A tryptophan on one strand of the target lies at the heart of this binding site, with several binder side chains gathered around it. The target is the divalent-cation tolerance protein CutA from a Candidatus Aenigmatarchaeota archaeon, and the design is a helical minibinder of 78 residues.

Target sequence: MPKMLMVYITFPSKKDAEKIAKMLIERKIAACCNIFSIKSLYWWGGKIENTKEVVMIVKTLKSKANNLINFIKNNHPYTVPFIGVINVEVNKEYFKWAKNTLK

Starting binder: GEEERILRRLPPEPVRARAKREAREGELPPVLAYHVERVADRLERGDSPAAILADLSPEQRRAVARYARRAMRKIYGQ

The predicted pose of the binder on its target:
């Protein structure tokens, strides 16, 4: 099965995620962006805090990884964004569509 | 309330700069740094503390206020 990337990125709001997703798609850096709301739990000041966040999963090709990472670093609203790269095997029909879309 | 009083006294630029530095140094969770920085930005624009707090969840308000109190103590030397 051909391989692609799923890149997991967190944002402070859906509006921020959607703005960046549109730019990634327009620039042919992302084939598709999945966007969904989450609750994040994290340590701060000796306590477990929580907040709302939004996840964007970018589905793209390995050849786009550097452009994607650099774009996020330069345009993300966080000073230190989380950018998690996951290698995945995908069905051939989806891979073909993604390759054609990102030409 | 107390959160509103804290924001009324918050020096925007020094607090924002500290949050950015502490996030880069791995001392502050990135999402909390973002909310602190945004609160500072809005205060600089003249948004009221009440309006700013209304856009935050109770949990976000408490975390931001706790951070701001600690930061102001260090900035003011207390």
């Amino acid at each position: 099965m051909p391989k692609m990337l799923m890149v997991y990125i967190t944002f402070p709001s859906k509006k921020d995620a959607e703005k960046i997703a549109k730019m990634l798609i327009e620039r042919k850096i992302a084939a598709c962006c999945n966007i969904f709301s989450i609750k994040s739990l994290y340590w701060w000041g000796g306590k477990i805090e929580n907040t709302k966040e939004v996840v964007m999963i970018v589905k793209t090709l390995k050849s786009k990884a550097n452009n994607l990472i650099n774009f996020i670093k330069n345009n993300h609203p966080y000073t230190v964004p989380f950018i998690g790269v996951i290698n995945v095997e995908v069905n051939k029909e989806y891979f073909k569509w993604a390759k054609n879309t990102l030409k | 309330g107390e959160e509103e009083r804290i924001l009324r006294r918050l020096p925007p630029e020094p607090v924002r700069a500290r949050a950015k530095r502490e996030a880069r140094e791995g001392e502050l969770p990135p999402v909390l740094a973002y909310h602190v920085e945004r609160v500072a930005d809005r205060l600089e624009r003249g948004d009221s503390p009440a309006a700013i707090l209304a856009d935050l969840s109770p949990e976000q308000r408490r975390a931001v206020a706790r951070y701001a109190r600690r930061a102001m103590r260090k900035i003011y030397g207390q």

Every structure and verdict here comes from computation, and no affinity has been measured.

The tryptophan is the target's W44, which shares a strand surface with Y42 and the stretch from E49 to E53. Nearby, target loops present P12 and P77 through V80. The binder meets these surfaces mainly with helices 3 and 5. Each candidate is made from the baseline, the best design so far, and compared with it.

## Candidate 1: A63→L

Problem: Binder A63, in helix 5, only grazes the target's Y42, W44 and E49. How does A63→L alter the way the binder recognises the target?

Solution: Predicted recognition is essentially unchanged, and the baseline stays. Leucine rests against W44 and E49, but binder Q60 and R66 lose hydrogen bonds to target T51 and the G45 backbone, and binder V31 leaves T51. The added packing may simply be offset by these losses.

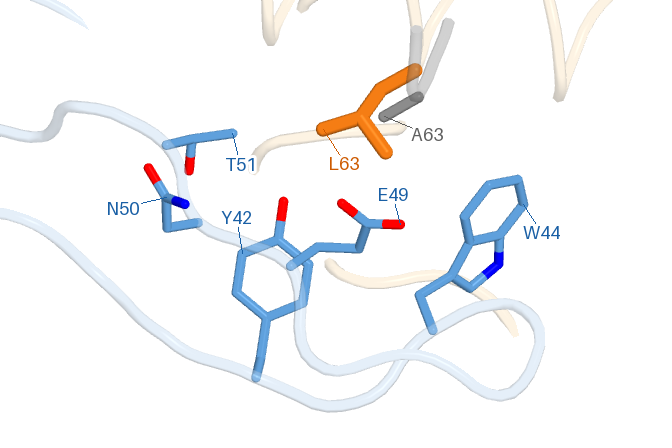
A63→L beside target Y42, W44, E49, N50 and T51, with the old side chain in gray, the new one in orange and target residues in blue. In every panel, a dashed line is a polar contact in that particular model; the discussion ignores those that don't recur across predictions.

## Candidate 2: V31→P and S57→T

Problem: Binder V31, early in helix 3, touches target Y42, T51, E53 and Y78, while the binder's loop residue S57 has no lasting partner. Is binding lost with V31→P and S57→T?

Solution: No, the prediction is a gain, and both substitutions enter the baseline. P31 retains only T51 and E53, while T57 reaches target K52. Proline may stiffen the start of the helix, and threonine's extra methyl may add packing, but neither can be credited separately.

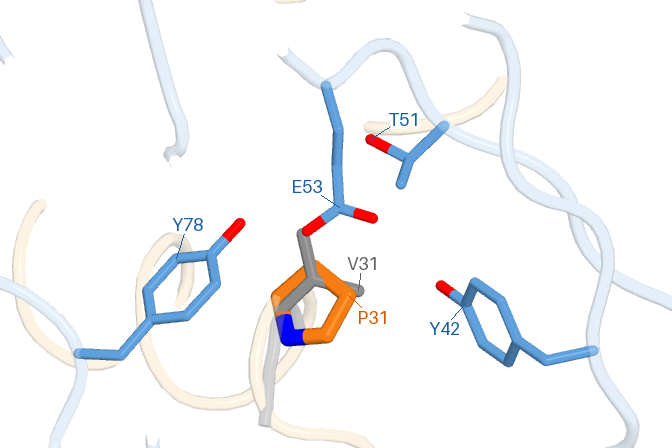
V31→P with target Y42, T51, E53 and Y78.

## Candidate 3: A63→Q

Problem: Binder A63 still makes only glancing contact with target W44 and E49. Is the A63→Q variant an improvement over the baseline?

Solution: Yes, it is a predicted improvement, and Q63 is carried forward. Glutamine lies against W44 and E49 and hydrogen-bonds to target Y42 and the N50 backbone, although binder R66 loses its salt bridge to E49. Leucine offered similar packing without benefit, so the amide's hydrogen bonds probably make the difference.

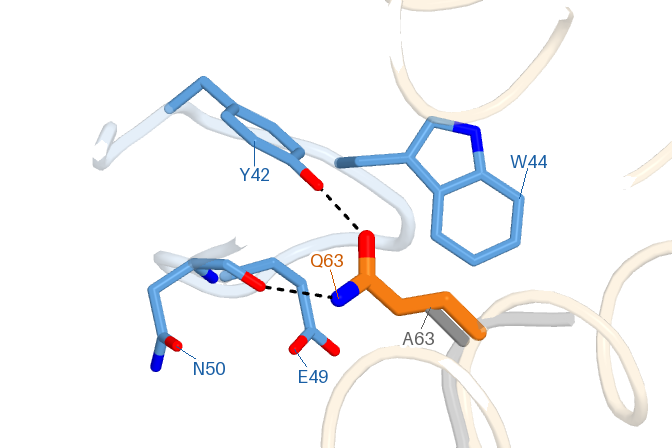
A63→Q with target Y42, W44, E49 and N50.

## Candidate 4: K20→F and E27→D

Problem: Binder K20, in helix 2, brushes target T79, and E27, in the following loop, brushes W44. How do K20→F and E27→D affect recognition?

Solution: Modelled recognition worsens sharply, and the pair is dropped. The binder can no longer be placed reliably on the target. Such faint original contacts do not explain this, and either substitution could be responsible, perhaps by disturbing the binder's own shape.

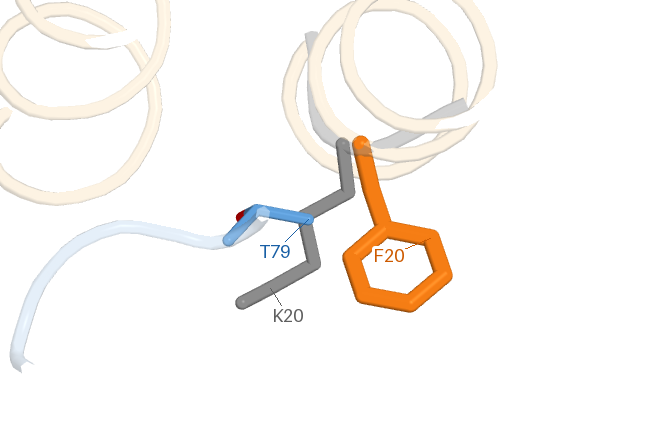
K20→F near target T79.

## Candidate 5: Q63→H

Problem: Binder Q63 sits against target W44 and E49, with hydrogen bonds to Y42 and the N50 backbone. Is binding lost with Q63→H?

Solution: Yes, predicted binding declines, so glutamine stays. Histidine touches and hydrogen-bonds to E49 but gives up the other partners. Binder T57, E59 and Q60 also let go of target K52, N50 and T51, respectively. A rigid ring seems unable to span the groups that the flexible glutamine connects.

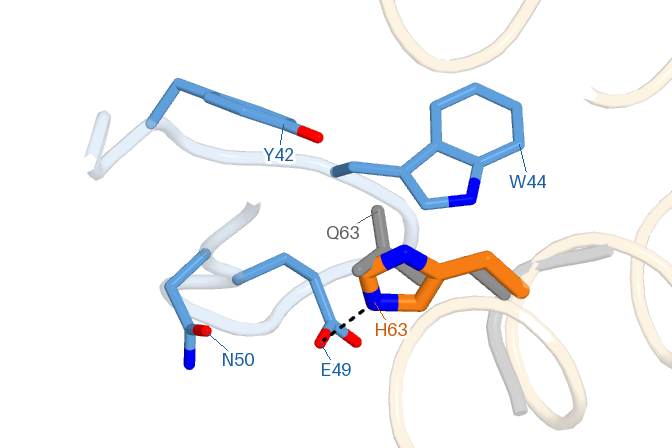
Q63→H with target Y42, W44, E49 and N50.

## Candidate 6: R66→L

Problem: Binder R66, in helix 5, leans on target W44 and G45. Does the R66→L variant improve on the baseline?

Solution: No, it is predicted to be on par, and R66 is retained. Leucine keeps the W44 contact without reaching G45. This suggests that a hydrocarbon surface against the tryptophan is enough here, and that arginine's charge adds little.

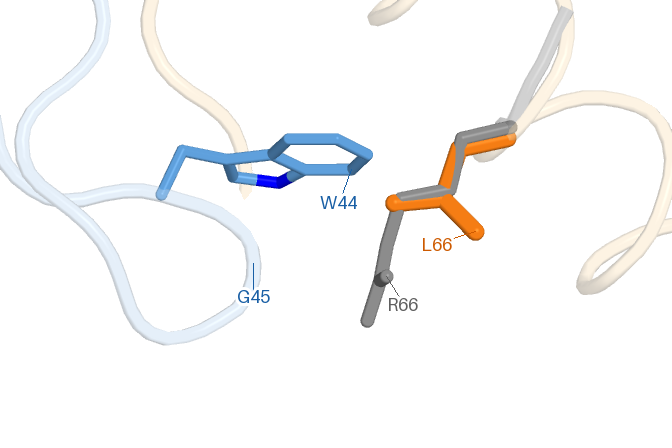
R66→L with target W44 and G45.

## Candidate 7: Y34→Q and E59→A

Problem: Binder Y34, in helix 3, nestles against target P12, P77 and Y78, and E59, in helix 5, touches N50. What do Y34→Q and E59→A do to recognition?

Solution: Predicted recognition becomes far worse, and neither is kept. No trustworthy bound arrangement emerges. Aromatic rings stack well against prolines, so removing the tyrosine is a plausible cause, but the effect of trimming E59 cannot be separated from it.

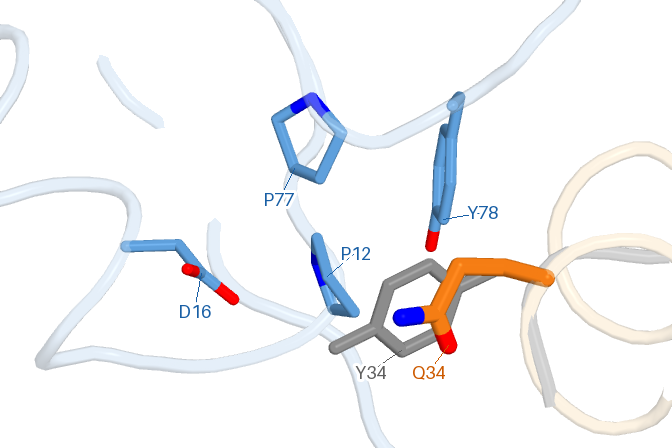
Y34→Q with target P12, D16, P77 and Y78.

## Candidate 8: Y34→V

Problem: Binder Y34 lays its ring against the target's P12, P77 and Y78. Is binding lost with Y34→V alone?

Solution: Yes, computed binding falls steeply, and tyrosine stays. Valine touches the same residues, binder P30 and P31 pick up target Y78 and Y42, and binder R38 forms a salt bridge with target D16. However, binder T57, E59 and Q60 lose their hold on the strand. The smaller side chain may let the binder tilt toward the loops, so keeping the same neighbours need not mean keeping the same fit.

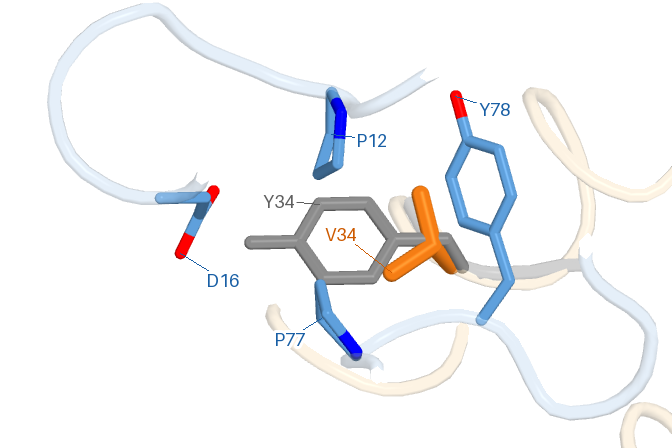
Y34→V with target P12, D16, P77 and Y78.

## Candidate 9: Y34→D and Q63→K

Problem: Binder Y34 covers target P12, P77 and Y78, while Q63 links Y42, W44, E49 and N50. Is the variant with Y34→D and Q63→K an improvement over the baseline?

Solution: No, it is a large predicted step backward and is discarded. The complex has no dependable modelled arrangement. Aspartate would put a charge against a largely nonpolar patch, and lysine cannot accept hydrogen bonds as glutamine does. Either or both could account for the result.

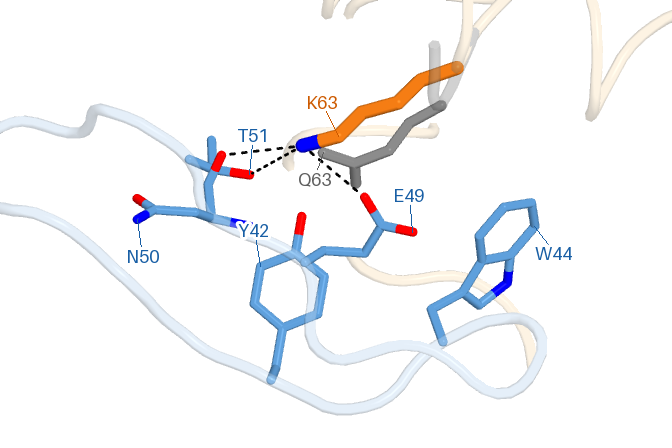
Q63→K with target Y42, W44, E49, N50 and T51.

## Candidate 10: Q60→M

Problem: Binder Q60, in helix 5, hydrogen-bonds to target T51. How does Q60→M change the way the target is recognised?

Solution: Recognition is predicted to stay about the same, so the baseline stands. Methionine only skims Y42 and T51, while binder P30 gains contact with target Y78, and binder P31 and Q63 settle against Y42. Glutamine's hydrogen bond apparently contributes little, or the new packing compensates for it.

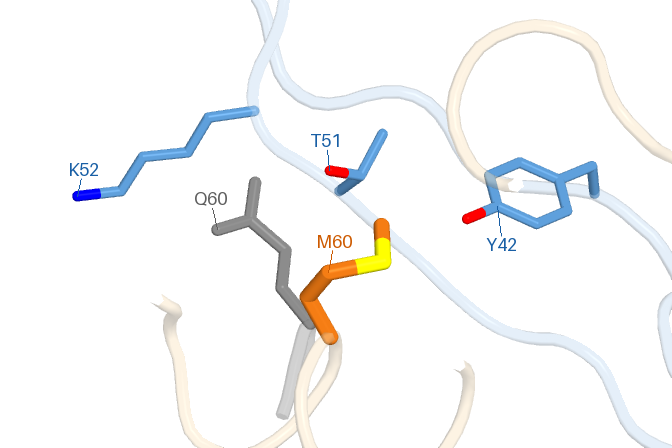
Q60→M with target Y42, T51 and K52.

## Candidate 11: L32→Y

Problem: Binder L32, in helix 3, presses against target W44. Is binding lost with L32→Y?

Solution: Yes, expected binding drops heavily, and leucine remains. Tyrosine reaches target Y42 and E49 as well as W44, the backbone of binder E27 hydrogen-bonds to W44, and binder P30 and P31 gain packing. Yet binder T57, E59 and Q60 all lose their strand contacts. The larger ring probably acts as a wedge that lifts the start of helix 5 away.

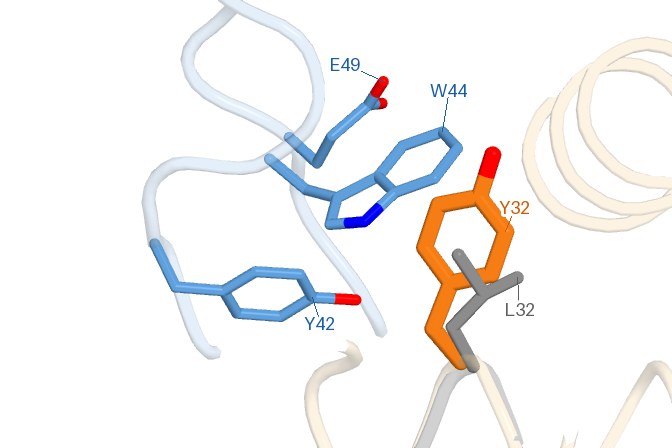
L32→Y with target Y42, W44 and E49.

## Candidate 12: L32→W

Problem: The leucine at binder position 32 has target W44 as its partner. Does the L32→W variant bind better than the baseline?

Solution: No, the prediction is a major step backward, and L32 is kept. The new tryptophan contacts W44 and E49 and hydrogen-bonds to target Y42, but binder P31, T57 and E59 part from target E53, K52 and N50. Both aromatics gain locally and lose elsewhere, which suggests there is too little room for them.

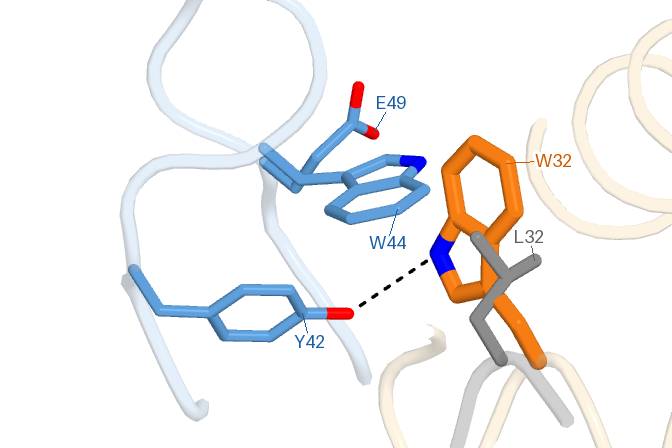
L32→W with target Y42, W44 and E49.

## Candidate 13: E59→R

Problem: Binder E59, near the start of helix 5, rests on target N50. How does reversing its charge with E59→R alter recognition?

Solution: Modelled recognition worsens, so E59 stays. Arginine keeps the N50 contact and adds a hydrogen bond to it. However, binder Q63 trades its hydrogen bond with target Y42 for one with E49, and binder T57 and Q60 release K52 and T51. The longer, positive side chain seems to unsettle its neighbours' interactions.

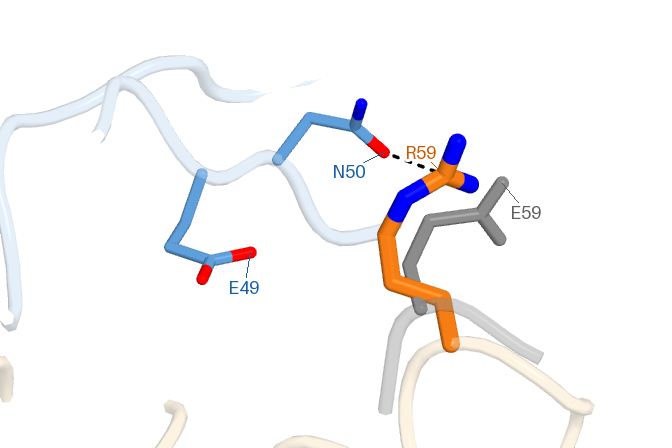
E59→R with target E49 and N50.

## Candidate 14: Q60→E

Problem: The amide of binder Q60 forms a hydrogen bond with target T51. Is binding lost with Q60→E?

Solution: No, binding is predicted to strengthen, and E60 joins the baseline. Glutamate keeps that bond, sits more snugly against T51 and also hydrogen-bonds to the target's K52 backbone. Binder H35 gains a hydrogen bond to T51 too. A carboxylate is a strong acceptor and probably grips this strand in a way that neither glutamine nor methionine can.

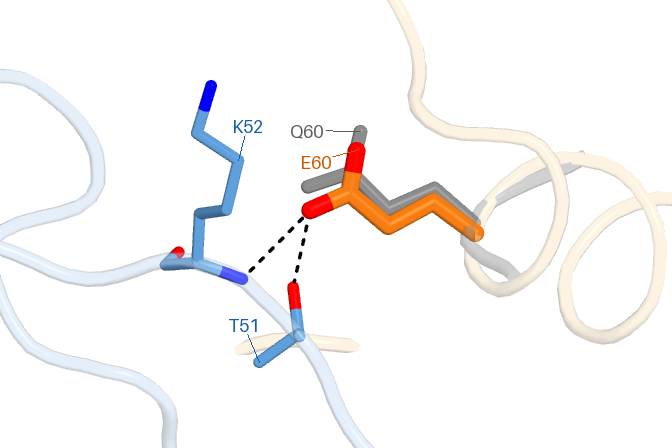
Q60→E with target T51 and K52.

## Candidate 15: E37→D

Problem: Binder E37, in helix 3, hydrogen-bonds to target T79. Is the E37→D variant an improvement over the baseline?

Solution: No, it is a predicted step backward, and glutamate is retained. Aspartate finds no consistent partner, though binder P30 gains contact with target Y78. The charge is the same, so the likely explanation is that a side chain one carbon shorter cannot reach T79.

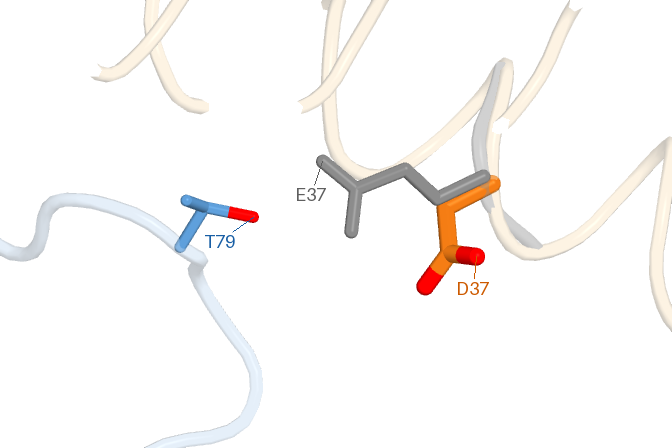
E37→D near target T79.

## Candidate 16: Q63→S and R66→L

Problem: Binder Q63 contacts target Y42, W44, E49 and the N50 backbone, while R66 lies along W44 and hydrogen-bonds to the G45 backbone. How do Q63→S and R66→L alter recognition?

Solution: Computed recognition worsens greatly, and the baseline is unchanged. Serine offers only a hydrogen bond to E49, and leucine scarcely reaches W44. Binder P31 gains target Y42, but binder H35, T57 and E60 lose contacts with T51 or K52. R66→L alone was neutral on an earlier baseline, which points toward the short serine, although the pair may act together.

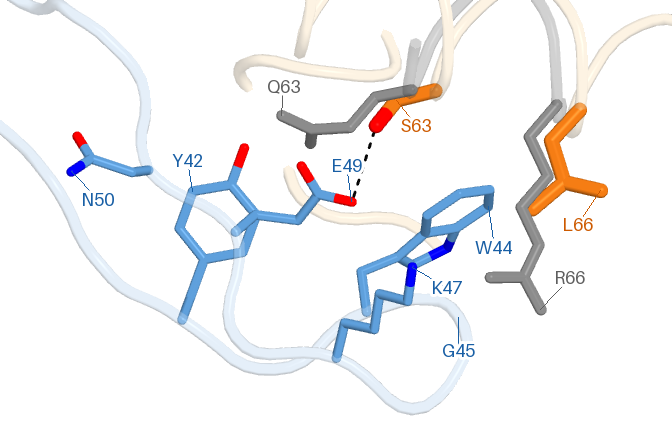
Q63→S and R66→L with target Y42, W44, G45, K47, E49 and N50.

## What the target wants

The best design is candidate 14, which carries V31→P, S57→T, Q60→E and A63→Q and is predicted to bind far better than the starting design.

Final binder: GEEERILRRLPPEPVRARAKREAREGELPPPLAYHVERVADRLERGDSPAAILADLTPEERRQVARYARRAMRKIYGQ

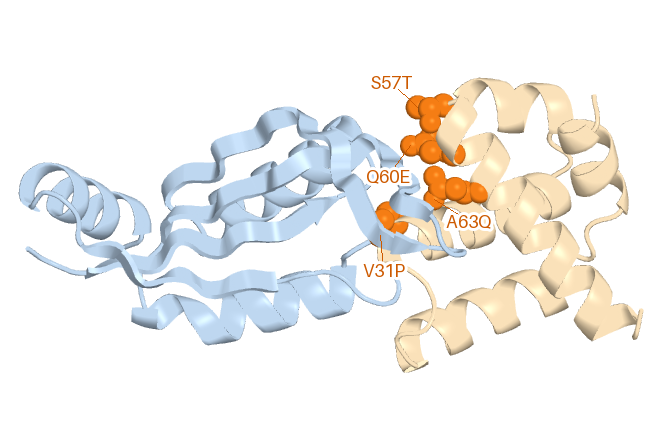
The whole final complex, with the target in pale blue, the binder in pale orange and the side chains that differ from the start as orange spheres.

The predictions favor a close but uncrowded fit around target W44, provided by binder L28, P29, L32, Q63, R66 and Y67. Position 32 does best with leucine among the residues tried, while position 66 tolerates leucine as well as arginine. Against target P12, P77 and Y78, they favor the large aromatic ring of binder Y34.

Polar positions appear to need the right reach. The modelled preferences are glutamine at binder position 63 for target Y42 and the N50 backbone, glutamate at 60 for T51 and the K52 backbone, and glutamate at 37 for T79. Binder P31 and T57 are favored as a pair.

The predictions argue against aromatic bulk at binder position 32, a smaller residue at 34 or 37, histidine at 63, arginine at 59, and K20→F combined with E27→D. Above all, they favor keeping binder residues 57 to 60 seated on target N50 to K52, because new contacts elsewhere repeatedly come with poorer results when that stretch lets go.